# Designing a minibinder for RNA polymerase sigma factor CnrH

The target is RNA polymerase sigma factor CnrH from Roseburia.

Target sequence: MEDTAIIRLFQERSQQAIAELSQKYGKLCQSLSRRILNNEEDAKECVNDTWLGVWNSIPPQTPNPLVSYVCRITRNLSVKRLRHNMAAKRNSYYDVSLAELEECIPAAQEQEPWEEQEVTKVLERFLRELDTGSRVMFVKRYWYTESVAQIAETFGMKENSVSVKLMRLRKKLRKKLEKEGVVL

Starting binder sequence: MSDSSSSSESVRLKIRLFKAKMRGESVSSEEIDEAFEAFLEDRRKGKVSKSSQFTVKFLQGILDDL

Structure prediction before any mutation:
């Protein structure tokens, strides 16, 4: 897909935008982040953060060339992750859980038990329906395992404000599960 | 023994604990951690789909915050 068409998908708030961007630039961003972090799993997480960074900035940004813009975001996030890793070495629990999860958002739906498919589908729909800032915050917290402090720094918010926002987002997910017929 | 029913038990347990916490029931952090370790073992055995891994990763993070 041409870069201008990818940018148009972001401007239209199409969920396909991230899929197209990652298909075209995923390997490049992975290579760049790996060189900074020396860790394939951390690089994978930074590349996923890159997709959300682009999602949050287009619109109103109209980058030209797109590749330079995407690489800058990847570099900045990779350096930030490196600093975090140096400060958070005692949190090895996250390394085990992250090493095992691949870029599978959202992989083709396999033949799953219907109970699992219910929750997965609601979770994917919930993320898709959130405003950009809320989606990035939720994904950073629960997919990328960023601390409340890191998220607060990124958003220019107080840590308590991030915690309250995350709590409200969890409540919103609960309501969506109920409305979509997931038996709680 | 068929692994398909046993491979889905750890994911079902995680979903059950998530639903219980969302209802406001008390679920100990030990139960949450045990369910996650069972999931990690199933994943190491190659018994967990990518879709299940996506779901459980989010649920584990949410459970840690509840």
């Amino acid at each position: 897909m041409e870069d201008t068409a990818i940018i148009r998908l972001f401007q239209e708030r199409s969920q396909q935008a991230i899929a197209e961007l990652s298909q075209k630039y995923g390997k490049l961003c992975q290579s760049l982040s790996r060189r900074i972090l020396n860790n394939e799993e951390d690089a994978k997480e930074c590349v996923n953060d890159t997709w959300l960074g682009v999602w949050n900035s287009i619109p109103p940004q109209t980058p030209n060339p797109l590749v330079s813009y995407v690489c800058r975001i990847t570099r900045n996030l990779s350096v930030k992750r490196l600093r975090h890793n140096m400060a958070a070495k005692r949190n090895s629990y996250y390394d085990v859980s992250l090493a095992e999860l691949e870029e599978c958002i959202p992989a083709a739906q396999e033949q799953e038990p219907w109970e699992e498919q219910e929750v997965t589908k609601v979770l994917e729909r919930f993320l898709r329906e959130l405003d950009t800032g809320s989606r990035v915050m939720f994904v950073k917290r629960y997919w990328y395992t960023e601390s409340v402090a890191q998220i607060a720094e990124t958003f220019g918010m107080k840590e308590n404000s991030v915690s309250v926002k995350l709590m409200r987002l969890r409540k919103k997910l609960r309501k969506k599960l109920e409305k979509e017929g997931v038996v709680l | 023994m068929s692994d398909s029913s046993s491979s889905s038990e750890s994911v079902r347990l995680k979903i059950r604990l998530f639903k219980a916490k969302m209802r406001g029931e008390s679920v100990s952090s030990e139960e949450i951690d045990e369910a996650f370790e069972a999931f990690l073992e199933d994943r190491r055995k190659g018994k967990v789909s990518k879709s299940s891994q996506f779901t459980v990763k989010f649920l584990q993070g949410i459970l840690d915050d509840l």

Every structure and binding outcome described here is computed rather than measured.

1. The binder's Gly61, in helix 3, only grazes the target's Tyr142. Does G61A render the binder less effective? Yes, it is predicted to bind less well, so the starting design remains the incumbent. Ala61 rests against Tyr142, and the binder's Ile15 gains contact with the target's Glu115. These added contacts do not explain the decline.

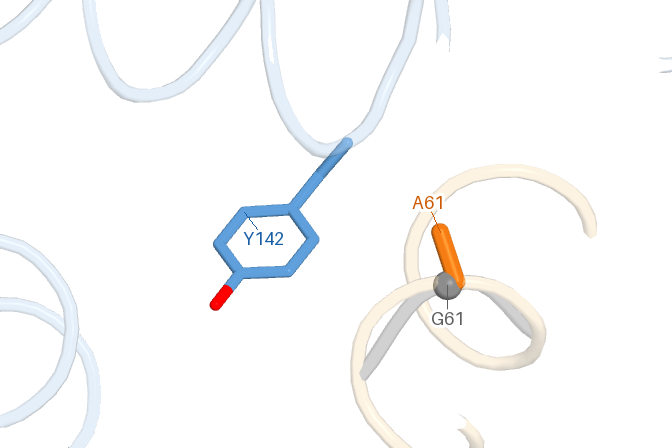
G61A beside the target's Tyr142, with the old side chain gray, the new one orange and target residues blue. Here and below, any dashes link polar atoms that lie close in one sampled model; the description keeps to bonds found in a majority of the models.

2. The binder's Lys50, in helix 3, has no steady partner on the target. What is the binding outcome of K50V? A predicted reduction, and the substitution is dropped. The variant cannot be placed on the target with confidence. Valine's branched side chain may suit the helix poorly, or the lysine's charge may help without a fixed partner.

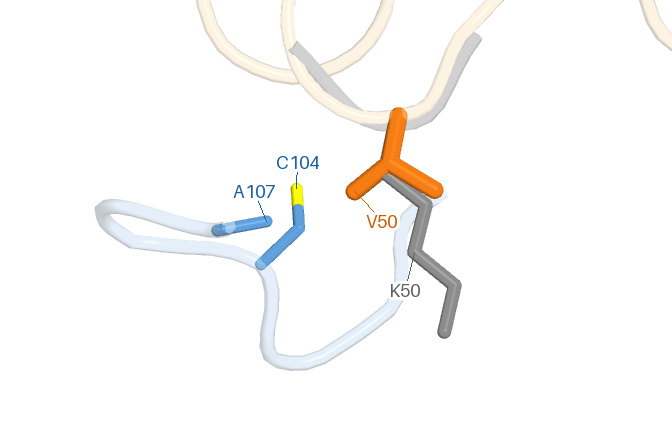
K50V with the target's Cys104 and Ala107.

3. The binder's Ile62, in helix 3, lies against the target's Phe138, Tyr142 and Arg170. Does I62V improve or worsen binding? Neither; the prediction looks neutral, and the incumbent stays. Val62 still touches Tyr142 and Arg170 but no longer reaches Phe138, which suggests that a slightly smaller hydrophobic residue is enough here.

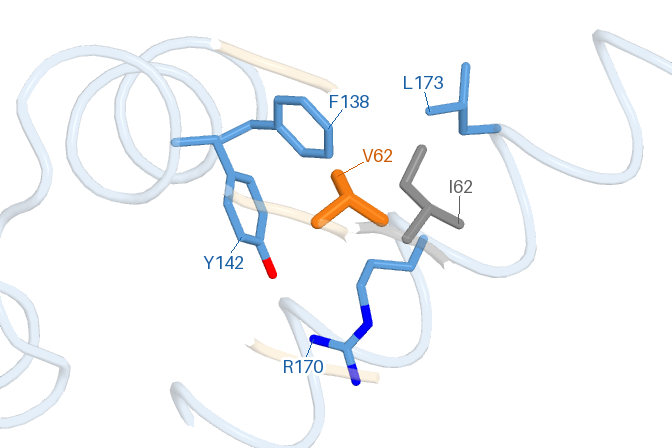
I62V among the target's Phe138, Tyr142, Arg170 and Leu173.

4. The binder's Lys57, in helix 3, leans on the target's Trp143 and hydrogen-bonds to its backbone. Does K57F make the binder less effective? No, it is predicted to be more effective, and this variant becomes the incumbent. Phe57 settles against the target's Leu82, and its backbone hydrogen-bonds to the target's Arg83. The binder's Asp33 also gains a salt bridge to the target's Arg75, while some hydrogen bonds elsewhere disappear. An aromatic ring probably suits this target helix, which offers hydrophobic surface among arginines that could repel a lysine.

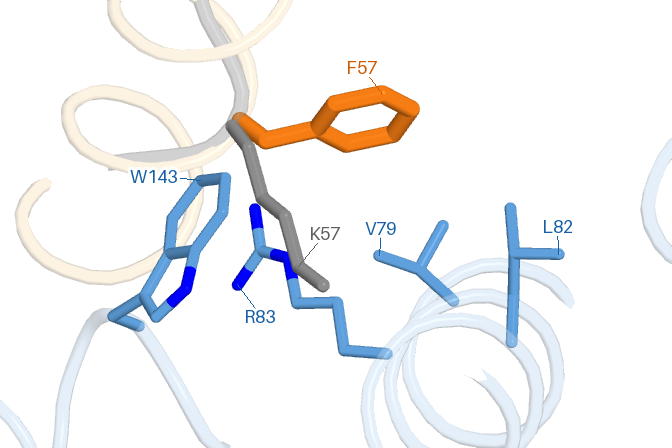
K57F with the target's Val79, Leu82, Arg83 and Trp143.

5. The binder's Phe18, in helix 1, rests on the target's Leu177. What does F18M do to binding? It brings a large predicted reduction and is discarded. No reliable bound arrangement emerges. Methionine is also hydrophobic, so the position may depend on the ring's rigid shape, either to meet the target or to support the binder's fold.

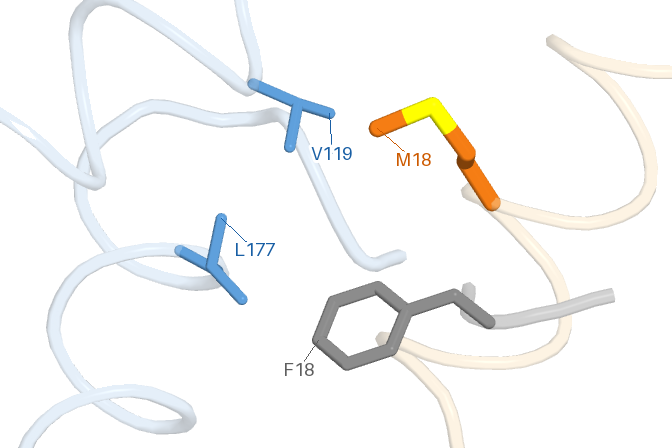
F18M near the target's Val119 and Leu177.

6. The binder's Lys19, in helix 1, forms a salt bridge with the target's Glu118 and touches its Val182. Is binding better or worse with K19L? Neither, according to the prediction, so lysine stays. Leu19 moves against the target's Leu184, and the binder's Arg12 picks up a salt bridge to the target's Glu115. These gains may offset the lost contacts, at a site that offers both charged and hydrophobic partners.

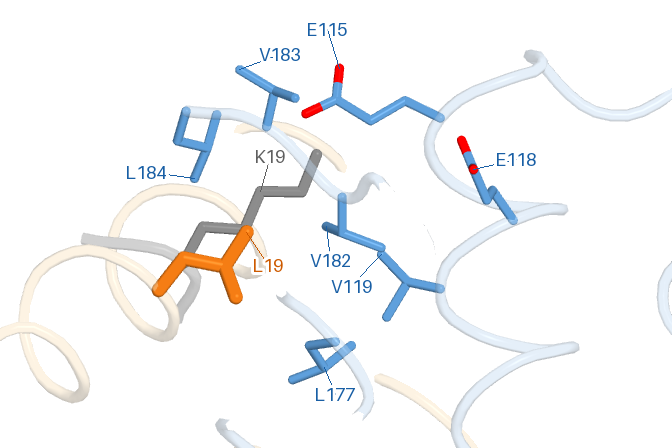
K19L with the target's Glu118, Val182 and Leu184.

7. The binder's Ser4, in the N-terminal loop, just brushes the target's Gln111. Does S4T leave the binder less effective? No; it is predicted to be about equally effective and is not retained. Thr4 makes no lasting contact with the target, so this conservative substitution probably lies outside the working interface.

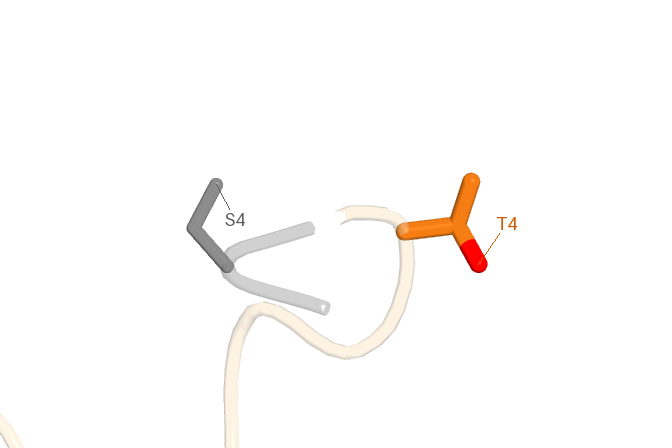
S4T, with no target residue close enough to be drawn.

8. The binder's Asp33, in helix 2, forms a salt bridge with the target's Arg75, and its Phe54, in helix 3, lies on the target's Pro106 and Trp143. What is the outcome of making D33S and F54N together? A predicted improvement, and both pass into the new incumbent. Ser33 has no steady target contact, while Asn54 keeps both of the phenylalanine's partners. Nearby, the binder's Ser51 and Ser52 gain hydrogen bonds to the target's Ala107 backbone and Glu112, respectively. A smaller residue at 54 may let the target's loop settle closer, but this step cannot assign the gain to either substitution.

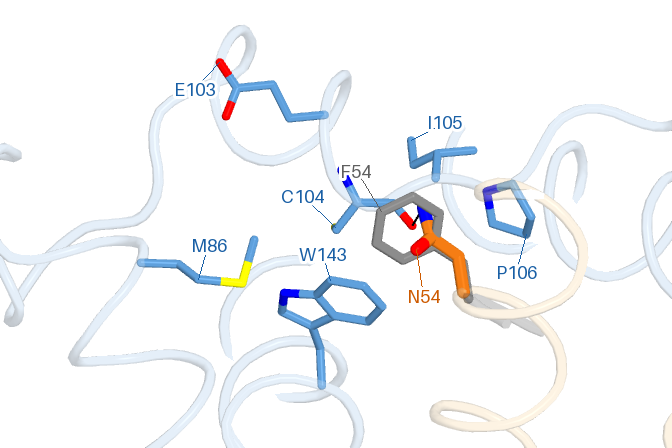
F54N with the target's Glu103, Cys104, Pro106 and Trp143.

9. The binder's Leu40, in helix 2, touches the target's Ile36. Its Phe58, in helix 3, nestles among the target's Cys104, Pro106, Leu123, Leu127, Phe138, Tyr142 and Trp143. Do L40M and F58Q together improve or worsen binding? They worsen predicted binding greatly, and both are dropped. Met40 only skims the target's Ile36 and Leu82. Gln58 touches Trp143 and hydrogen-bonds to the Cys104 backbone but loses the rest of the pocket. The binder's Glu37 also loses its salt bridge to the target's Arg35. A polar amide in a hydrophobic pocket is a plausible cause, though neither substitution is tested alone.

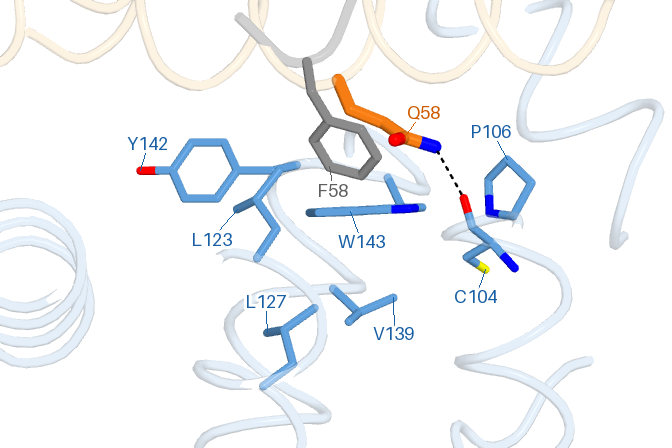
F58Q among the target's Cys104, Leu123, Leu127, Tyr142 and Trp143.

10. The binder's Val11, in helix 1, sits against the target's Glu116. Does V11T weaken the binder? No; it is modelled as about equally effective, and the incumbent is unchanged. Thr11 keeps the same contact, probably because threonine resembles valine in shape and its hydroxyl is acceptable beside a charged residue.

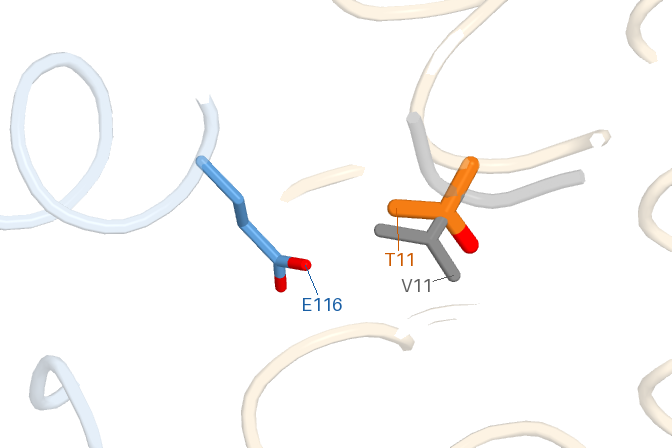
V11T beside the target's Glu116.

11. The binder's Met22, in helix 1, contacts the target's Arg174, Leu177 and Val183, and its backbone hydrogen-bonds to Arg174. What is the binding outcome of M22P? A steep predicted reduction, so methionine stays. The variant's position on the target becomes uncertain. Proline lacks the backbone amide hydrogen that a helix uses, so it probably distorts helix 1 while also removing methionine's long reach.

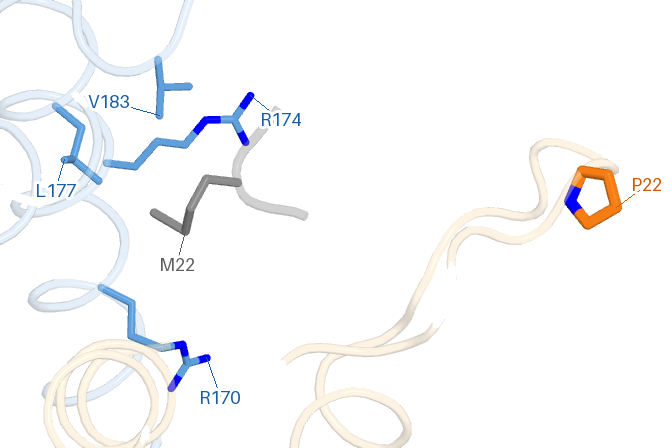
M22P with the target's Arg170, Arg174, Leu177 and Val183.

12. The binder's Phe18 still rests on the target's Leu177. Does F18K help or harm binding? It harms predicted binding severely and is set aside. No dependable model of the complex results. Burying a charge here would be costly, but uncharged methionine also fares badly in step 5, so the shared cause is more likely the missing ring.

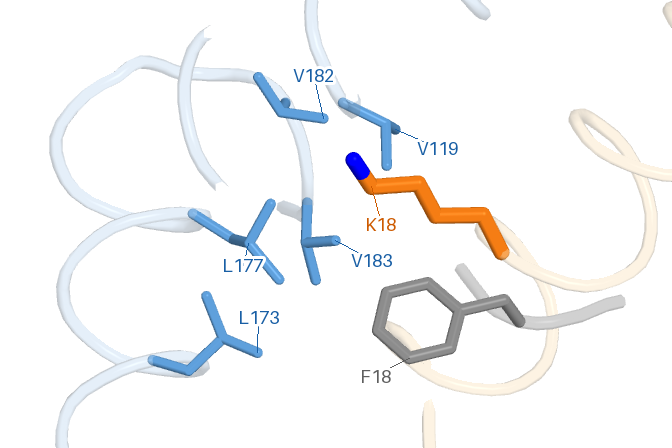
F18K near the target's Val119, Leu173, Leu177 and Val183.

13. The binder's Asn54 lies against the target's Pro106 and Trp143. Does N54G render the binder less effective? No; predicted binding is about the same, and asparagine is kept. Gly54 makes only glancing contact with the target's Arg83 and Trp143. The binder's Thr55 loses its hydrogen bond to the target's Thr120, while helix 1 gains hydrophobic contacts. Position 54 apparently needs little side-chain bulk.

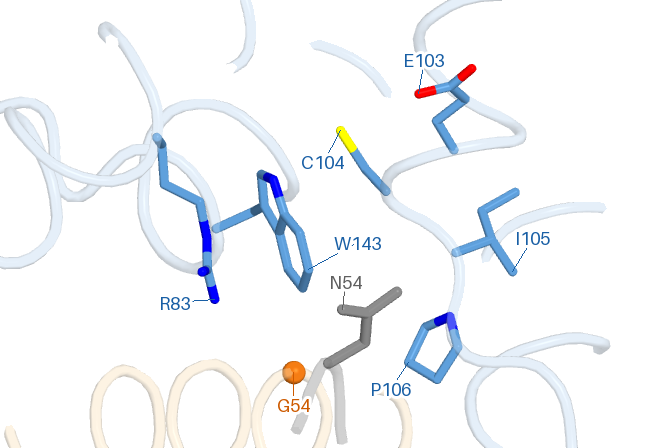
N54G with the target's Arg83, Cys104, Pro106 and Trp143.

14. The binder's Ser51, in helix 3, hydrogen-bonds to the backbone of the target's Ala107. What follows from S51N? No meaningful shift in predicted binding, so the incumbent stands. Asn51 makes the same hydrogen bond, suggesting that either small polar residue can serve.

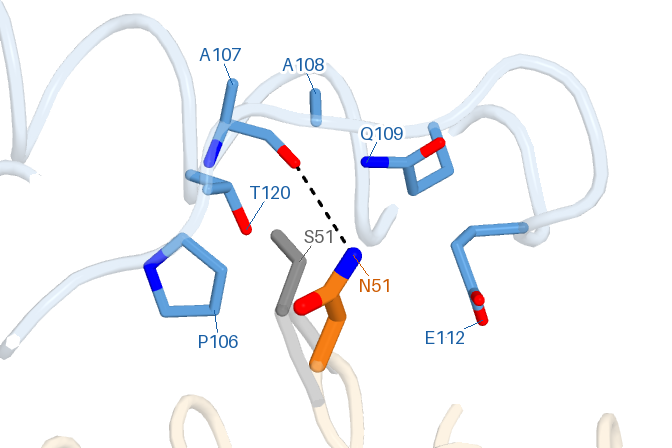
S51N with the target's Pro106, Ala107 and Glu112.

15. The binder's Gly61 makes only faint contact with the target's Tyr142. Does G61A improve or worsen binding in the present incumbent? It improves predicted binding and is carried forward. Ala61 rests against Tyr142, just as in step 1, so that contact does not explain the opposite outcomes. Alanine's methyl group and its preference for helices may pay off only in the changed setting, which now includes K57F, D33S and F54N.

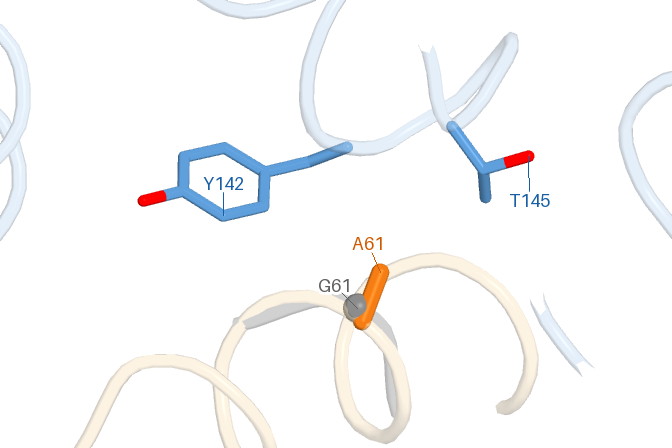
G61A with the target's Tyr142 and Thr145.

The best design overall carries D33S, F54N, K57F and G61A. It is predicted to bind far better than the starting design, and its interface is modelled with confidence.

Final binder sequence: MSDSSSSSESVRLKIRLFKAKMRGESVSSEEISEAFEAFLEDRRKGKVSKSSQNTVFFLQAILDDL

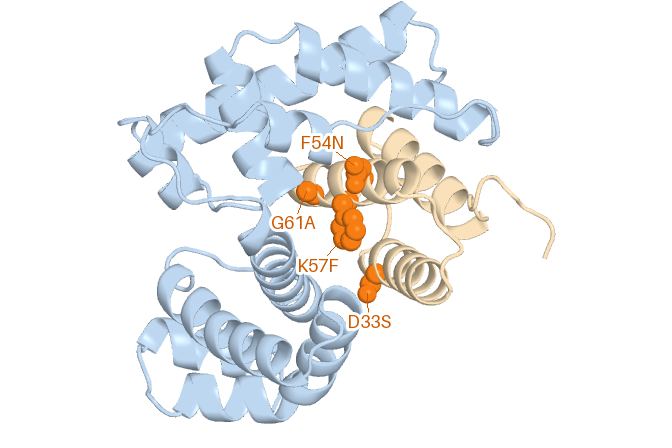
The whole final complex, with the target pale blue, the binder pale orange and side chains that differ from the start as orange spheres.

For this target, the predictions favor a hydrophobic interface centered on the binder's helix 3. Phe58 fills the pocket lined by the target's Leu123, Leu127, Phe138, Tyr142 and Trp143, and isoleucine or valine serves at binder position 62. Phenylalanine is preferred to lysine at 57, where it ends up against the target's Val79. Small polar residues suit 51, and 54 accepts asparagine or glycine. Alanine at 61 is favored only in the later background.

In the binder's helix 1, the predictions favor Phe18 against the target's Leu177 and Met22 against its Arg174, while positions 11 and 19 tolerate the substitutions tried. The final model also has salt bridges from the binder's Glu37, Lys50 and Asp65 to the target's Arg35, Glu103 and Arg141/Arg170, respectively, although Glu37 and Asp65 are never varied. The predictions argue against losing the ring at 18, placing proline at 22 or valine at 50, and combining glutamine at 58 with methionine at 40.